# Pairing a minibinder with the strands of a Methylobacterium protein

A site made of β-strands poses a double chemical problem: a binder must satisfy backbone hydrogen bonds while fitting its side chains among the target's. Here the target is a Methylobacterium protein of unassigned function, and the binder has 81 residues.

Target sequence: MMTAVNESGGRLLHNMAGRCTSAPLIDTAAKTLENHGYCDYVDADGDHVFEKWDYPVQPLGAVNEGTGEWIGGTGKFAGISGTMKIRSRRLNSLTDGAIQVVGEKLGSYSFTNAVASAKRD

Starting binder: DELRVFFVYNSGAEKSFVKIMDNDDGTLSVFVIQFDAKGLATITELTLRGGELVDVKQKPTSYSEEELKAMSEDEVKALLD

Backbone model:
Amino acid sequence: MMTAVNESGGRLLHNMAGRCTSAPLIDTAAKTLENHGYCDYVDADGDHVFEKWDYPVQPLGAVNEGTGEWIGGTGKFAGISGTMKIRSRRLNSLTDGAIQVVGEKLGSYSFTNAVASAKRD
Amino acid sequence: DELRVFFVYNSGAEKSFVKIMDNDDGTLSVFVIQFDAKGLATITELTLRGGELVDVKQKPTSYSEEELKAMSEDEVKALLD
């Protein structure tokens, strides 16, 4: 479960619950991480936003760097696009197979169906 | 539109809530409180200075959701000491 706080004061990812999938590739000999996946975030109104995220092969360190992309949404998030830089780290005290990650997402978003001024070609 | 988000992912968590506190030293504490299927809580403190994440602390607790919601932010912070 992803729990997020949007410091910018916007509605996107503020107090939204996320369900994520991942395909990690950890090389324990080389101590590297490669990871890719998707998150489905839902707000209190039942509106969804979908993220594709990627961590290219990099050292498995205290902080890892990746990217996120808004690939779709429903309701108030329909027509969303944008990208993010992601910085995160794994918490090492995990037991019983639980995975814990803490981090930040910094970027921008926009909507293709915004009125007249921003989204027309 | 700008997006700045801080997050805690926990594969075992089923529900959560957040508390936020201004500290005396000019930092902001964001407490992310997550519960597993058995109701066991994990508290994660994200410490921010100038919008930058500068510290992370995490501890489990046996307090219930109702007890943790009733605590002040100062009381929650003390659980992490």

All structures and outcomes come from computational prediction, not from laboratory measurement. Each trial makes substitutions in the reference, the best design so far, and is compared with it.

## Along the binder's first strand

What does E2D/Y9R/A13L do? Binder Glu2 only grazes the target, Tyr9 lies against target Met1, Met2 and Val101, and Ala13 touches Met1. Predicted binding is much weaker, and the start remains the reference. The variant cannot be placed reliably, so no contacts explain the loss.

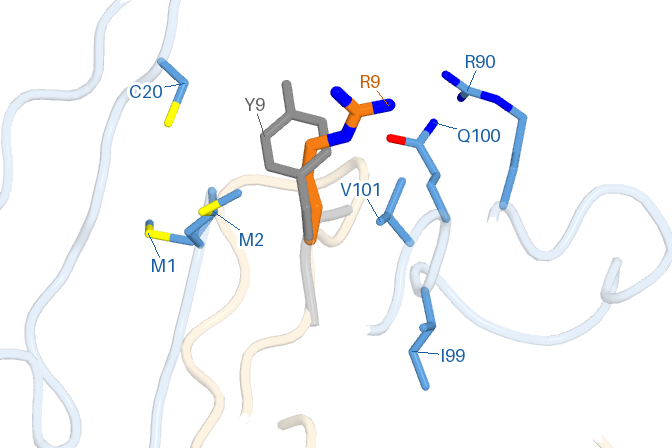
Y9R near target Met1, Met2 and Val101, with the old side chain gray, the new one orange and target residues blue. These views use one predicted model apiece and draw its polar contacts as dashes; only those that persist from model to model count as bonds in the text.

How does D1S/N10D fare, where binder Asp1 rests on target Tyr109 and binder Asn10 on target Gln100? The pair is predicted to boost binding and becomes the reference. Ser1 keeps the same contacts, while Asp10 hydrogen-bonds to Gln100 in place of binder Gln58. Either substitution could be responsible.

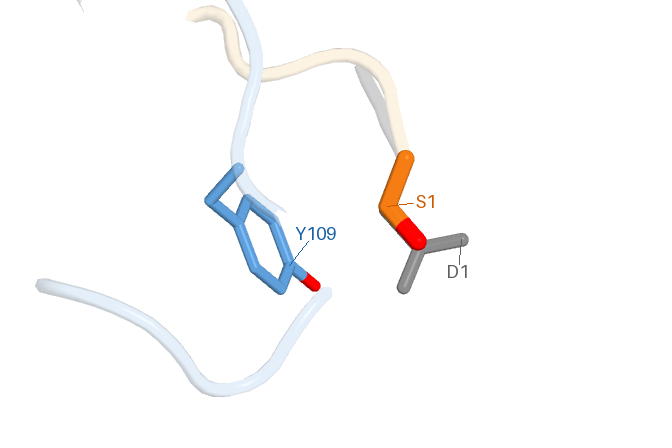
D1S beside target Tyr109.

Binder Val5 touches target Asn6 and Leu13, and binder Phe7 nestles among target residues including Met2, Ala4, Ile86 and Val102. What follows from V5Y/F7N? It is predicted to be very harmful and is dropped. Tyr5 reaches target Trp70, while Asn7 hydrogen-bonds to target Tyr41 and Lys105 but loses most of the ring's packing. Those bonds probably cannot replace nonpolar burial, though Tyr5 may also contribute.

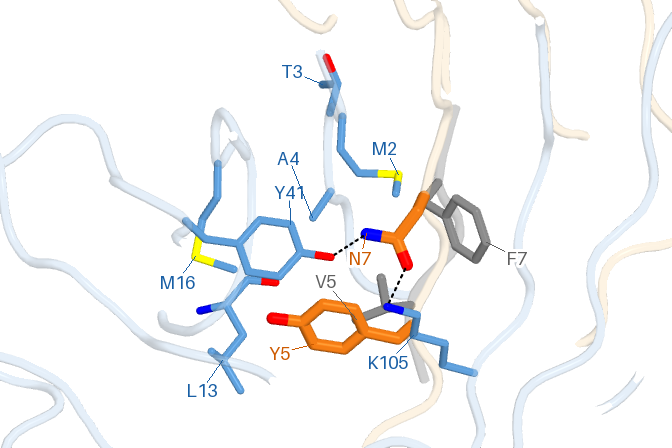
F7N and V5Y among target Met2, Leu13, Tyr41 and Lys105.

What about V5A/D10N, which shortens that same valine and alters the aspartate bonded to target Gln100? Predicted binding is about the same, so the reference stays. Ala5 keeps target Leu13 but leaves Asn6, and binder Gln58 resumes its bond to Gln100. That exchange of partners may help even things out.

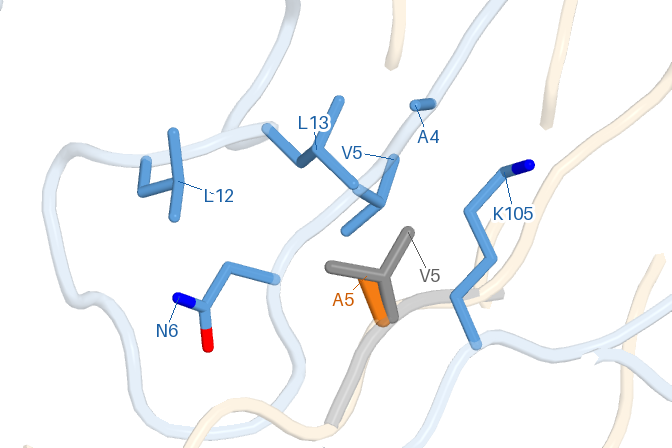
V5A near target Asn6, Leu13 and Lys105.

Binder Arg4 lies on target Leu106, while binder Asp10 and Ser11 hydrogen-bond to target Gln100 and the Ile99 backbone, respectively. Where does R4M/D10L/S11R lead? To much weaker predicted binding, and it is set aside. Backbone pairing survives, but the side-chain bonds from positions 10 and 11 vanish, a plausible cost that this trial cannot separate from R4M.

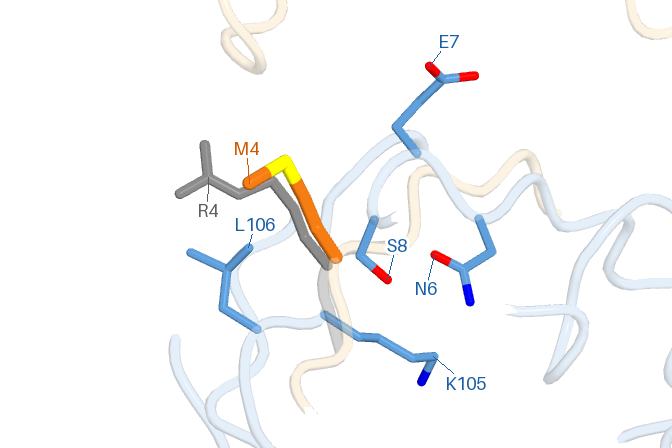
R4M beside target Glu7 and Leu106.

## The wider sheet and the centre of the site

What happens with V18L/Q34Y/V56F? Binder Val18 touches target Val5 and Asn15, binder Gln34 hydrogen-bonds to target Met1 and Thr3, and binder Val56 meets target Leu91 and Val102. The set is predicted to diminish binding sharply and is not kept. Tyr34 bonds to target Gln100 instead, Phe56 trades Val102 for target Arg89, and Leu18 adds Thr3. Three larger side chains may be too much for this face.

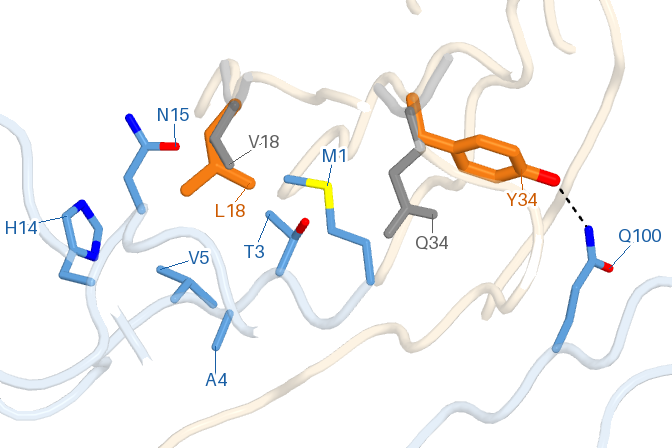
V18L and Q34Y with target Thr3, Val5, Asn15 and Gln100.

Binder Phe7 fills its largely nonpolar niche, and binder Ser16 hydrogen-bonds to target Thr3. How does F7M/S16Q compare? Predicted binding is weaker, leaving the reference unchanged. Gln16 keeps the bond, but Met7 loses target Ala4, Ile86 and Val102. A flexible chain seems to fill this space less well than a ring, although Gln16 is not tested alone.

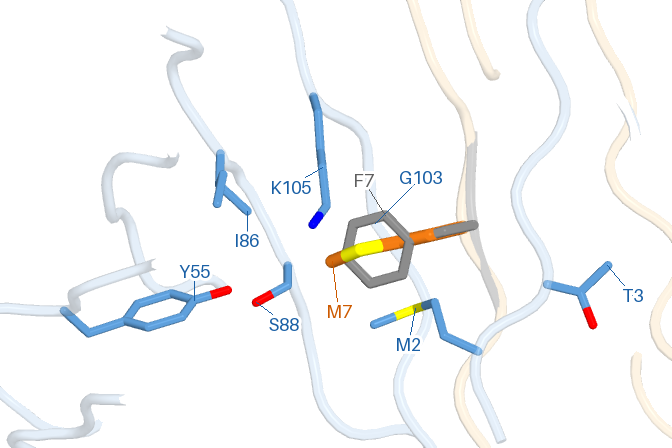
F7M among target Met2, Ile86 and Lys105.

What comes of V5A/P60L/D81N, given that binder Val5 touches target Asn6 and Leu13, while binder Pro60 and Asp81 make no lasting contact? It is predicted to be helpful, and all three substitutions carry forward. Leu60 settles against target Leu94 and Thr95, Ala5 retains Leu13, and Asn81 stays uninvolved. Since V5A earlier belonged to a neutral pair, the added loop packing is a likely, though unisolated, explanation.

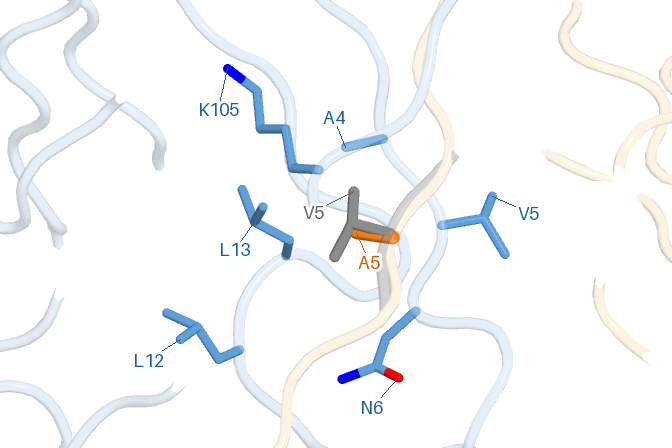
V5A with target Asn6, Leu12 and Leu13.

Binder Val8 pairs with target Thr3 through its backbone alone. What does V8Y do? Predicted binding is far weaker, so valine stays. Tyr8 gains packing and a hydrogen bond with target Gln100, yet binder Phe7, Ala13 and Gln58 lose touch with target Ser88, Met1 and Leu91, respectively. The large ring may unsettle the surrounding fit.

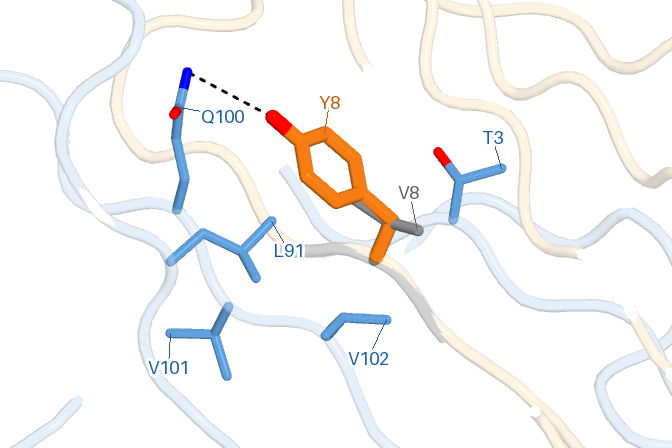
V8Y near target Thr3, Gln100 and Val102.

And L3Y/V8Y, which also replaces the binder leucine lodged among target Leu12, Trp70, Met84 and Tyr109? This too is predicted to be very harmful and is discarded. Tyr3 hydrogen-bonds to Trp70 but leaves Met84, and Tyr8 again meets target Gln100. V8Y could account for the loss by itself, so the effect of Tyr3 is unclear.

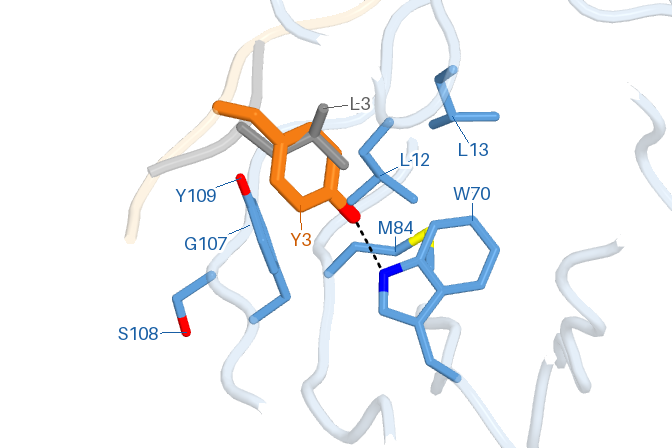
L3Y among target Leu12, Trp70, Met84 and Tyr109.

## Around target Val5

How does V18N/T42I fare, where binder Val18 rests on target Val5 and Asn15, and binder Thr42 brushes target Leu94 and Gln100? It is predicted to be harmless but brings no gain, and the reference holds. Asn18 hydrogen-bonds to target Asn15 and the Ala4 backbone, while Ile42 takes over Leu94 from binder Leu60. These trades may roughly cancel.

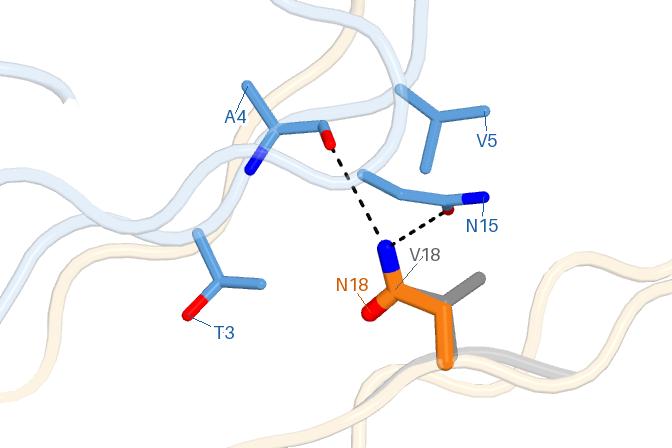
V18N beside target Ala4, Val5 and Asn15.

Binder Val30 also leans on target Val5. What is the effect of V30A? Predicted binding is stronger, making this the reference. Ala30 still touches Val5, binder Ile20 joins it, and binder Val18 and Gln34 gain hydrogen bonds to target Asn15 and Met1. The smaller side chain probably lets the sheet sit closer.

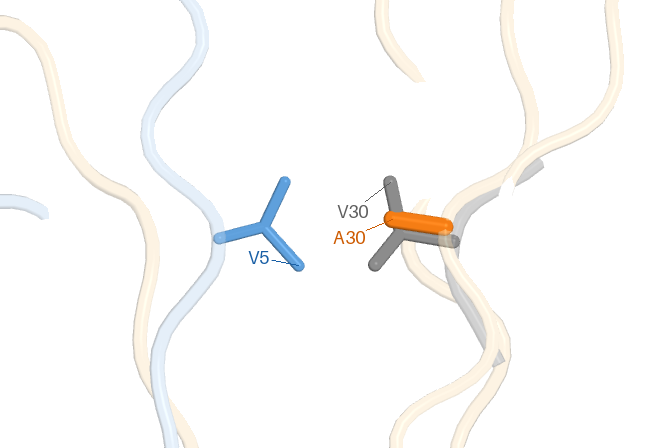
V30A against target Val5.

## The paired strand and its flanks

What does L3G/V8K do to binder Leu3, in the cluster around target Trp70, and binder Val8, opposite target Thr3? The pair is predicted to diminish binding and is not adopted. Gly3 keeps only its backbone pairing, while Lys8 reaches target Gln100 and Val102. Emptying the cluster is a likely cost, though the longer Lys8 may share the blame.

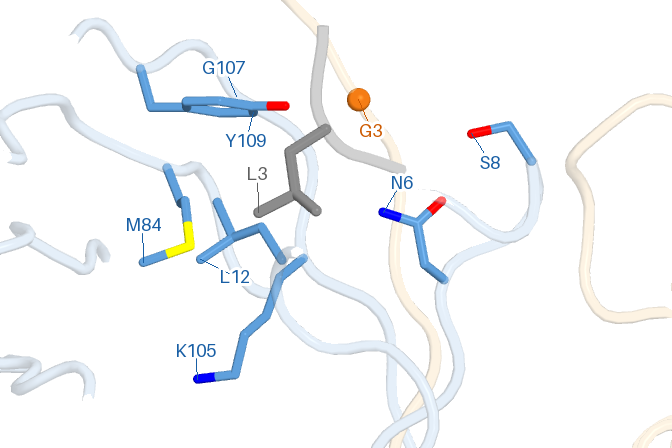
L3G near target Leu12, Met84 and Tyr109.

Binder Asp10 hydrogen-bonds to target Gln100, and binder Lys59 hardly reaches target Leu94. What follows from D10N/K59V? It is predicted to boost binding, and both substitutions enter the reference. Asn10 rests on Gln100, binder Gln58 regains its bond there, and Val59 remains peripheral. The contacts do not clearly explain the gain, since D10N also appeared in a neutral pair.

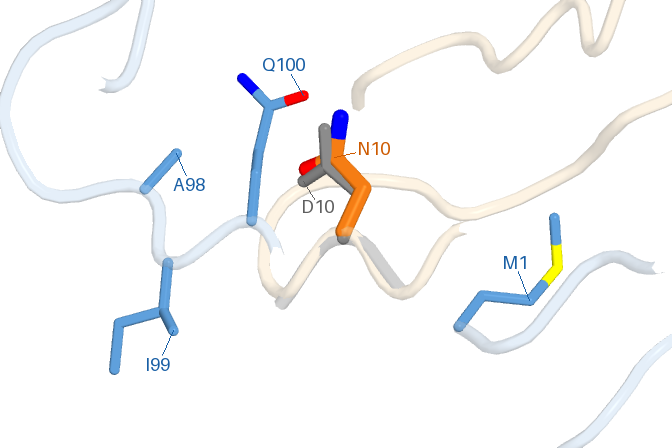
D10N beside target Met1 and Gln100.

What about F6T/F7K, where binder Phe6 covers target Glu7 and Glu104, and binder Phe7 occupies the niche by target Ile86? Predicted binding is much weaker, so both rings stay. Thr6 loses its packing. Lys7 hydrogen-bonds to target Tyr55 and Ser88 but sits near the positive target Lys105. Lost packing and charge repulsion may both matter.

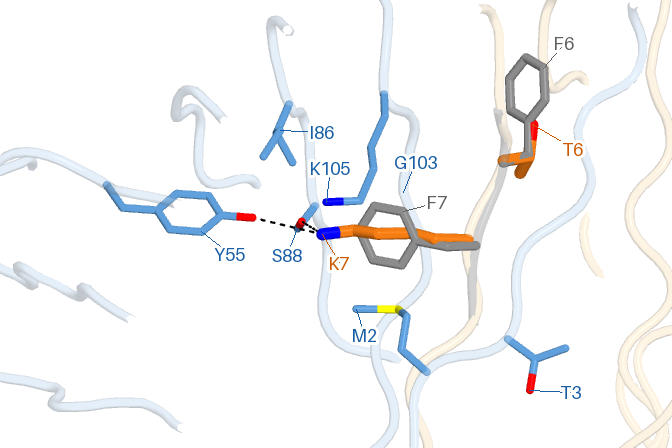
F7K and F6T with target Tyr55, Ile86, Ser88 and Lys105.

Binder Tyr9 lies against target Met1, Met2 and Val101, and binder Leu48 against target Glu7. How does Y9I/L48I compare? It is predicted to be harmful, and the reference stands. Ile9 loses Met1 and Ile48 only skims Glu7, suggesting that isoleucine lacks the reach at one or both positions.

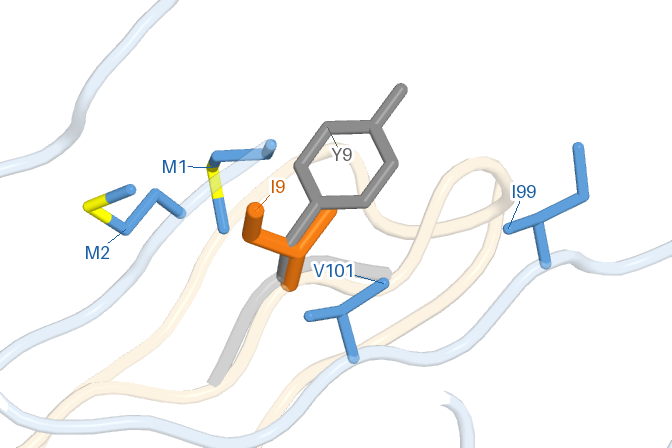
Y9I near target Met1, Met2 and Val101.

## The whole interface

The best design carries D1S/V5A/V30A/K59V/P60L/D81N, with position 10 back at asparagine. Its predicted binding is much stronger than the start's, and its interface is modelled with confidence.

Final binder: SELRAFFVYNSGAEKSFVKIMDNDDGTLSAFVIQFDAKGLATITELTLRGGELVDVKQVLTSYSEEELKAMSEDEVKALLN

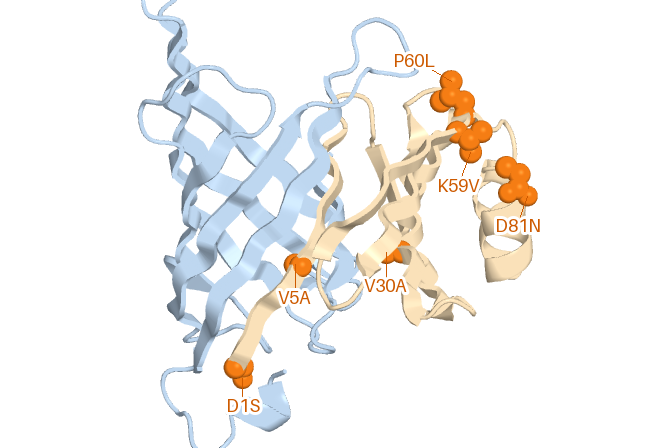
The final complex, with the target pale blue, the binder pale orange and side chains that differ from the start as orange spheres.

The predictions favor a first binder strand that pairs with target backbone on both sides. Along it, they favor Leu3 in the nonpolar cluster around target Trp70 and aromatic rings at binder positions 6, 7 and 9. Every trial replacing Phe7 fares worse, though each includes another substitution. Binder position 5 can be small, position 10 accepts asparagine or aspartate, and the best design keeps hydrogen bonds from binder Ser11, Ser16, Gln34 and Gln58.

On the neighbouring binder strands, the predictions favor alanine over valine at position 30 and, less certainly, a leucine at 60 reaching target Leu94 and Thr95. They disfavor tyrosine at binder position 8 and, on evidence from combined substitutions, polar or charged residues at 7 and enlarging 18, 34 and 56 together. A new hydrogen bond appears to be a poor trade here when it costs established packing.